# Editing a minibinder against a Magasanikbacteria four helix bundle

The target was a four helix bundle protein from Candidatus Magasanikbacteria, or possibly one domain of it. The binding site lay along its helices, where exposed aromatic side chains sit among charged ones.

Target sequence: MDILQKPLMQRADQLAHAVYDILPSFPAEEKFGIVSQIRRAVISIPSNIIEGYARTKSGTFVYHLEVSYGSLMELKYQLFFSCKRGYISALEYQRCWNLMDEVGRMLWKSIDTMKSKRT

Starting minibinder, 74 residues: KKEVKVEFEGKERTLDEMLELVKKKFIEKKKFFGNKEAEELFNKFMPAAFKSFQNPSEENVRELARAFEEYMSA

Predicted complex (target, then binder):
Amino acid sequence: MDILQKPLMQRADQLAHAVYDILPSFPAEEKFGIVSQIRRAVISIPSNIIEGYARTKSGTFVYHLEVSYGSLMELKYQLFFSCKRGYISALEYQRCWNLMDEVGRMLWKSIDTMKSKRT
Amino acid sequence: KKEVKVEFEGKERTLDEMLELVKKKFIEKKKFFGNKEAEELFNKFMPAAFKSFQNPSEENVRELARAFEEYMSA
Repeated sequence: MDILQKPLMQRADQLAHAVYDILPSFPAEEKFGIVSQIRRAVISIPSNIIEGYARTKSGTFVYHLEVSYGSLMELKYQLFFSCKRGYISALEYQRCWNLMDEVGRMLWKSIDTMKSKRT
Repeated sequence: KKEVKVEFEGKERTLDEMLELVKKKFIEKKKFFGNKEAEELFNKFMPAAFKSFQNPSEENVRELARAFEEYMSA
């Protein structure tokens, strides 16, 4: 199964598209502010998953998944802040949260599985 | 909209202050790297914070206060 067909990658891609779909509704003054930060965080997630899969034999797979997880946590903060500012609706926030939670659980499972195999 | 506040360490904390402290501890302490307990507590806190933001009832704010204290104590 190629990288793009793996469930983790599919959910991370789905999350990235969902977040990108709401960014145009942000006010123009945030273009180089929180919009820029959200874009960086949300793209970092699938990018590091891909990098991790590309380096599974180099021993850095877990590191890249942990970087993805850190970016996911930053995104969780940024989207909640955006909802509090009124940039996105409560419904939009809740939908993105559900995707972020799903990706987070998959990342943890992958990290946990790889760490237990390193004994 | 009523501002959500919780007492923590003898000081009243707004929702924005709680979020910043939670984020700072997460990033600076690197709790997410292999620390499943910290991840579970973060994912307990964030929904509780959102719930109180949407509806700052006494029950919701109490749940938020507990989740915040648990995360900050881990």

All structures and outcomes here were computed, so every change in binding is a prediction rather than a measurement.

The binder's first helix lay against the target's G70, M73, Y77, F80 and K84. A loop passed E66 and Y69, and the second helix ran from the target's W108 past K76 and W97 to F80 and Y93. Each round edited the best design so far, the working design, and was judged against it. Below, edited residues are the binder's, and the residues they touch are the target's.

## Round 1: F33K and F42Y

F33, in the loop, rested against E66, while F42, in the second helix, lay on M73 and K76. Replacing them with lysine and tyrosine was predicted to be tolerated, with no real gain, so the working design stayed as it was. K33 only grazed E66 and K115. Y42 kept the old packing and added a hydrogen bond to the backbone of M73. Both edits may have been neutral, or they may have offset each other.

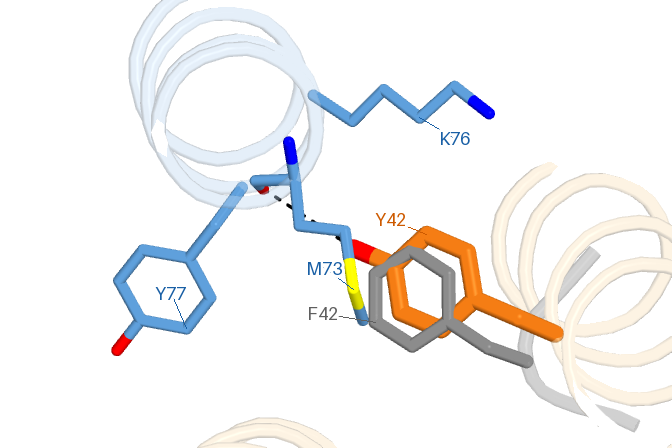
F42Y beside the target's M73, K76 and Y77, with the old side chain gray, the new one orange and target residues blue. In every panel, a dashed line is a polar contact in that particular model; the text follows the consensus of the predictions, so the two can differ.

## Round 2: F50Y

F50, in the second helix, nestled against F80, A90 and Y93. The calculation strongly disfavored tyrosine here, and the edit was dropped. The variant could not be placed reliably on the target. Tyrosine adds only a hydroxyl, which suggests a snug, nonpolar spot with little room or no partner for a polar group.

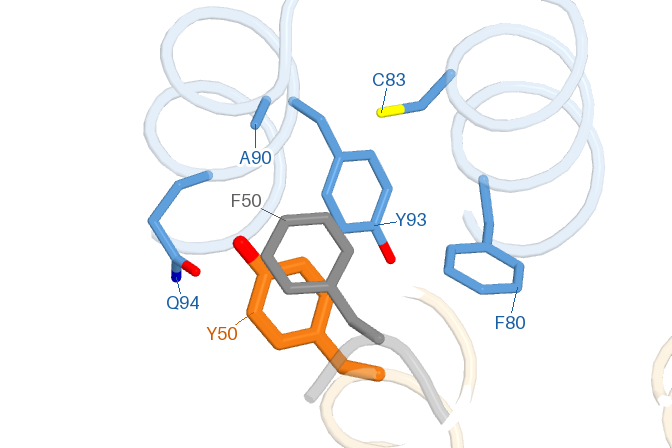
F50Y laid onto the earlier design's pose, with the target's F80, C83, A90, Y93 and Q94.

## Round 3: E20L, E39M and F50H

E20, in the first helix, brushed Y77. E39, in the second, packed against and hydrogen-bonded to Y69 and W108, and F50 sat against F80, A90 and Y93. Together the edits were predicted to be very damaging and were discarded. No convincing complex emerged. A polar histidine at position 50 is a plausible culprit after round 2, but the other edits cannot be cleared.

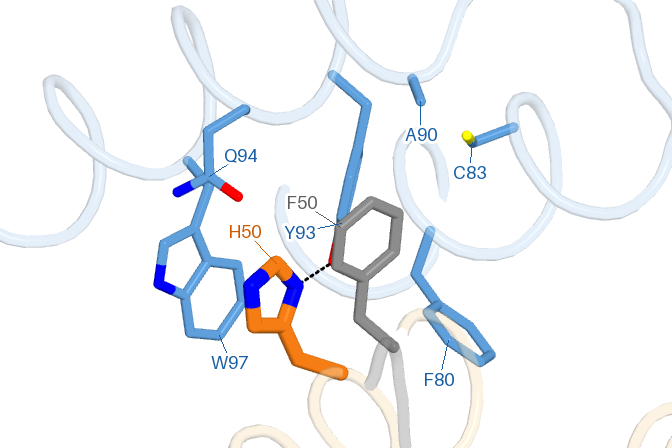
F50H among the target's F80, C83, A90, Y93, Q94 and W97.

## Round 4: P47E

P47 sat within the second helix, against W97. Glutamate in its place was predicted to be advantageous, and the variant became the working design. E47 still packed on W97 and now hydrogen-bonded to it. Elsewhere, the binder's N43 gained contact with W97, and its F33 with G70. A carboxylate can accept a hydrogen bond from tryptophan's ring NH, and removing a proline probably also let the helix form more regularly.

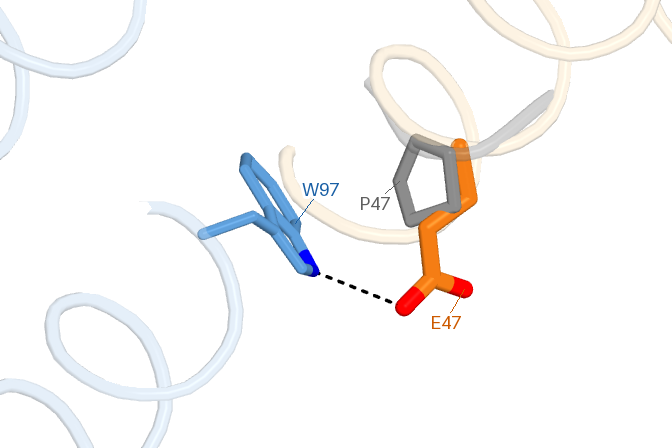
P47E next to the target's W97.

## Round 5: F42K and E47I

F42 covered M73 and K76, and E47 held its hydrogen bond to W97. Lysine and isoleucine at these positions were heavily disfavored by the calculation, so neither was kept. The binder's placement became uncertain. Lysine would bring a positive charge near K76, and isoleucine cannot hydrogen-bond through its side chain, so either could have contributed.

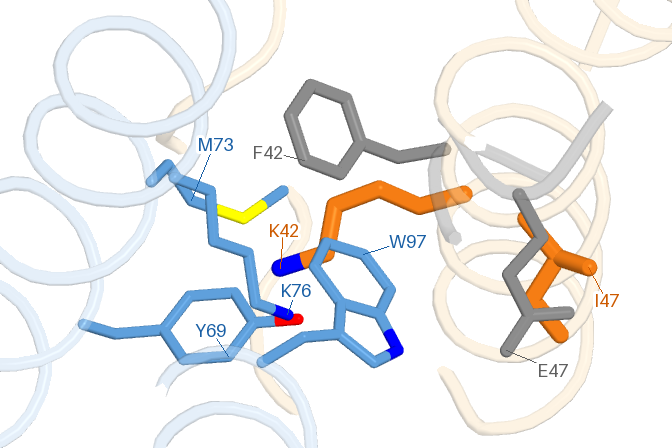
F42K and E47I laid onto the earlier design's pose, with the target's Y69, M73, K76 and W97.

## Round 6: K23G and E47L

K23, in the first helix, leaned on Y77, while E47 met W97. This pair was predicted to be severely damaging and was set aside. It gave no dependable binding geometry. Glycine removes the side chain that covered Y77 and tends to loosen helices, while leucine gives up the polar link to W97. Their shares of the loss could not be separated.

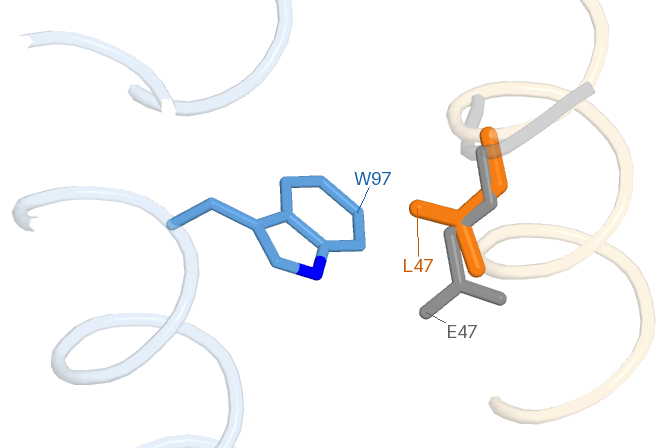
E47L beside the target's W97.

## Round 7: F26L

F26, in the first helix, lay over G70 and M73. Leucine was predicted to be tolerated, but with no advantage it was not adopted. L26 kept the contact with M73 and lost the one with G70. A smaller hydrophobic side chain was apparently enough here.

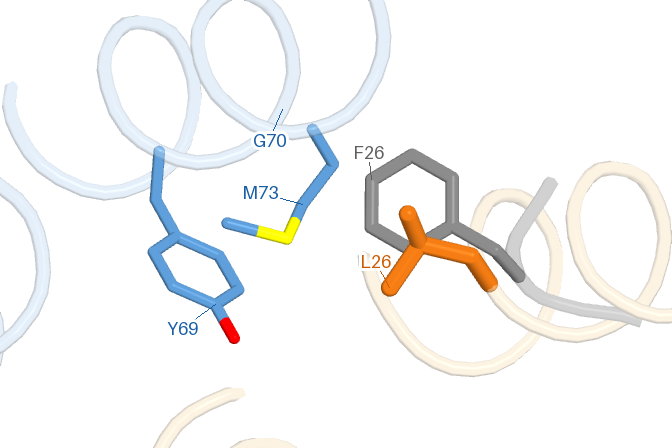
F26L with the target's Y69, G70 and M73.

## Round 8: L15D, N43L and Q54G

L15, in the first helix, packed against F80 and K84. In the second helix, N43 hydrogen-bonded to K76 and touched W97, while Q54 skimmed A90. The calculation disfavored the trio by a wide margin, and the working design stood. No trustworthy complex was found. Likely costs included a charge against F80's ring, a lost bond to K76 and a more flexible helix, though none was tested alone.

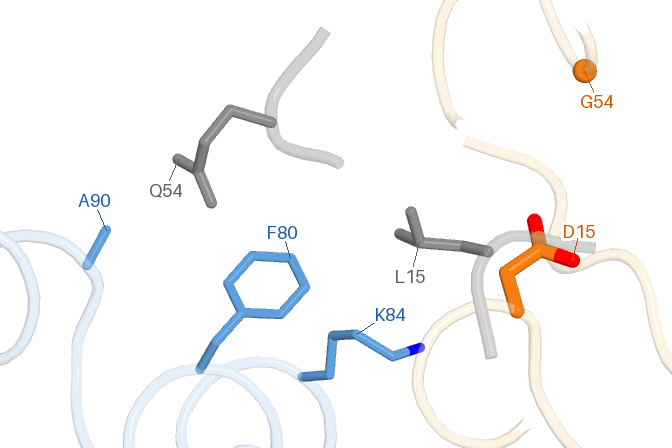
L15D and Q54G laid onto the earlier design's pose, with the target's F80, K84 and A90.

## Round 9: K23V

K23 rested on Y77, and this time it was changed alone, to valine. The edit was predicted to be highly damaging and was rejected. V23 still touched Y77, and the binder's L19 lost contact with K84, which hardly explains so large a drop. Valine, like glycine in round 6, is shorter than lysine and less suited to a helix, so reach or helix stability may have mattered.

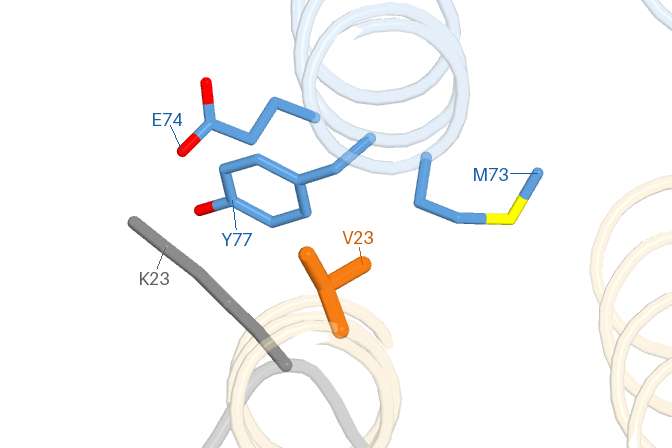
K23V near the target's M73, E74 and Y77.

## Round 10: L19K

In the working design, L19 of the first helix touched Y77, F80 and K84. Lysine there was strongly disfavored by the calculation and went no further. The variant had no well-defined position on the target. The edit probably forced a positive charge between aromatic rings and close to another lysine.

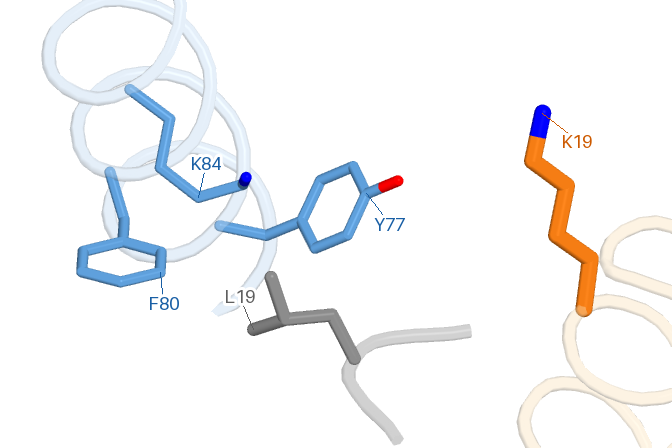
L19K laid onto the earlier design's pose, with the target's Y77, F80 and K84.

## Round 11: F26L and N35E

F26 covered G70 and M73, and N35, in the loop, made only glancing contact with W108. The combination was predicted to be very damaging, and it was not retained. The complex could not be modelled with confidence. Since F26L alone had been tolerated, suspicion fell on N35E or on the pairing. N35's slight contact does not explain this, though asparagine can support loop shapes that glutamate adopts less easily.

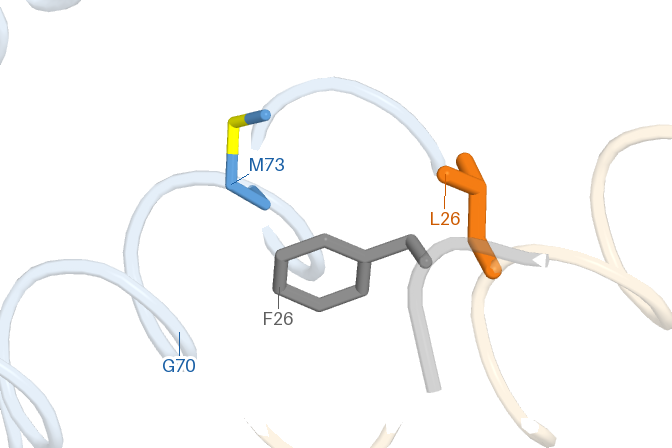
F26L laid onto the earlier design's pose, with the target's G70 and M73.

## Round 12: F42W and A49S

Both positions lay in the second helix, F42 against M73 and K76, and A49 against F80. The calculation sharply disfavored the pair, leaving the working design unchanged. No credible bound arrangement resulted. Tryptophan may have been too bulky where tyrosine had fitted, or serine too polar beside F80.

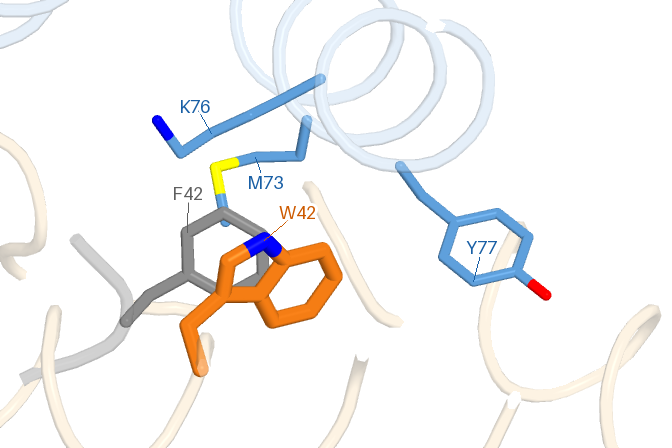
F42W with the target's M73, K76 and Y77.

## Round 13: L19M and F53W

L19 touched Y77, F80 and K84, while F53, in the second helix, lay against F80, C83 and K84. These edits were favored by the calculation, and both entered the working design. M19 kept Y77 and F80 but let go of K84, and W53 kept C83 and K84 but left F80. The contacts therefore did not account for the gain. Flexible methionine and a broader ring may have fitted the surface better, but neither can be credited alone.

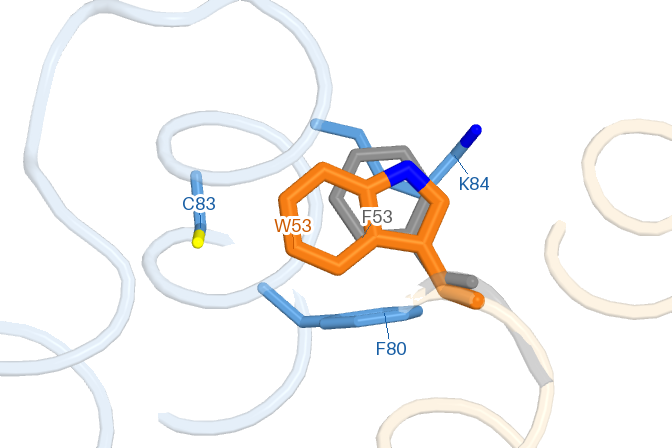
F53W against the target's F80, C83 and K84.

## Round 14: F33L, E39G and S52A

By now the loop's F33 lay on G70 and M73. E39 packed on and hydrogen-bonded to Y69 but sat near the like-charged D101, and S52, in the second helix, had no lasting target contact. The set was predicted to be advantageous, and all three edits were carried forward. L33 settled against E66, G39 scarcely reached Y69, and A52 stayed clear of the target. The binder's W53 gained contact with F80. Relief of repulsion from D101 may have helped, as may alanine's preference for helices, but no edit was isolated.

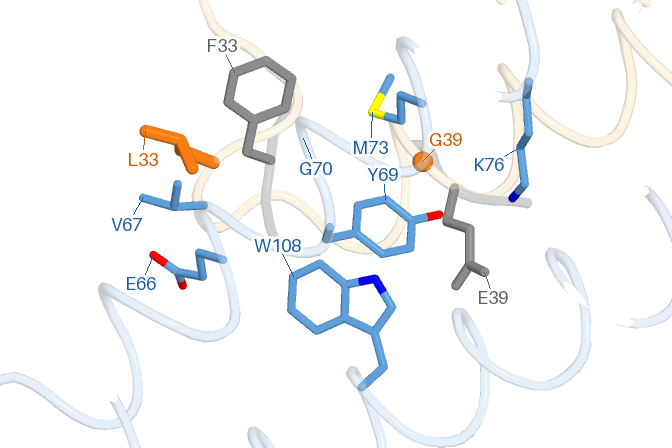
F33L and E39G with the target's E66, Y69, G70, M73 and W108.

## Round 15: F26Q, K36S and F50L

F26 now touched M73 and E74. K36, in the second helix, lay on W108 and formed a salt bridge with D112, and F50 remained against F80, A90 and Y93. The prediction for these edits was severely damaging, so they were abandoned. No reliable placement survived. Losing hydrophobic cover on M73, the salt bridge or the ring at position 50 could each have played a part.

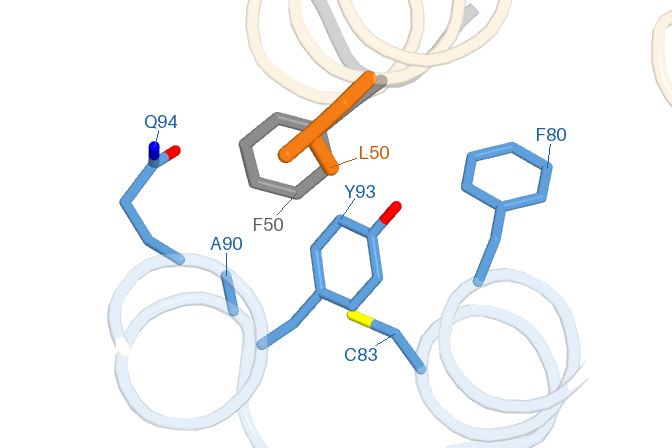
F50L among the target's F80, C83, A90, Y93 and Q94.

## Round 16: M19F

M19 packed against Y77 and F80. Phenylalanine was disfavored by the calculation, and methionine stayed. F19 touched the same residues, but the binder's L15 lost F80 and its K23 lost Y77. The rigid ring probably held its neighbors away from the target.

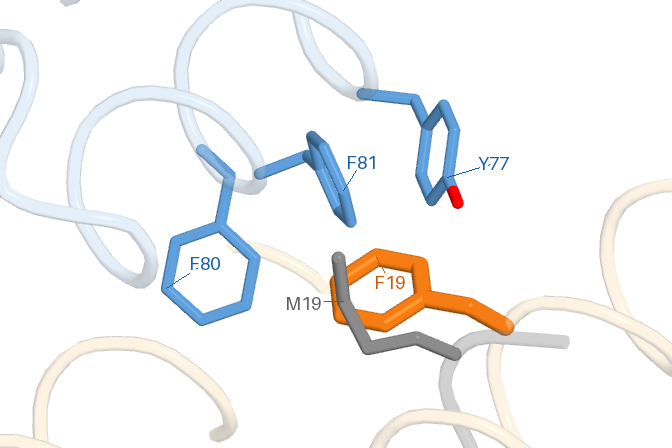
M19F beside the target's Y77, F80 and F81.

## The final design

The best design came from round 14 and carried L19M, F33L, E39G, P47E, S52A and F53W. It was predicted to bind far better than the start, with a confidently modelled interface.

Final sequence: KKEVKVEFEGKERTLDEMMELVKKKFIEKKKFLGNKEAGELFNKFMEAAFKAWQNPSEENVRELARAFEEYMSA

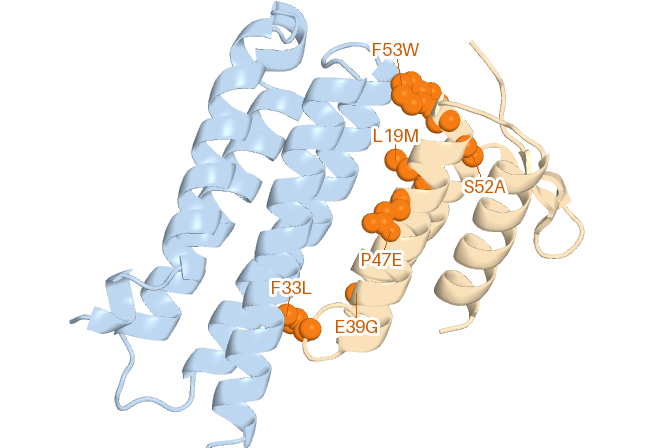
The whole final complex, with the target pale blue, the binder pale orange and side chains that differ from the start as orange spheres.

## What this target wants

The predictions favor a hydrophobic cluster around the target's F80, supplied by the binder's L15, M19, M46, A49, F50 and W53. Position 50 did best as phenylalanine, and even an added hydroxyl was heavily disfavored. Position 19 suited leucine or methionine, rather than a charge or a rigid ring.

The target's M73 was covered by the binder's F26 and F42, where leucine and tyrosine, respectively, appeared acceptable. The long K23 was preferred against the target's Y77. Beside the target's W97, glutamate at binder position 47 was favored over proline, although the final model kept its packing without the hydrogen bond.

Polar links completed the modelled interface: binder D16 to target K84, E20 to Y77, N43 to K76 and K36 to D112. None was tested alone. The predictions argue against polar groups within the hydrophobic cluster and short side chains at binder position 23, and more tentatively against an acid near the target's D101.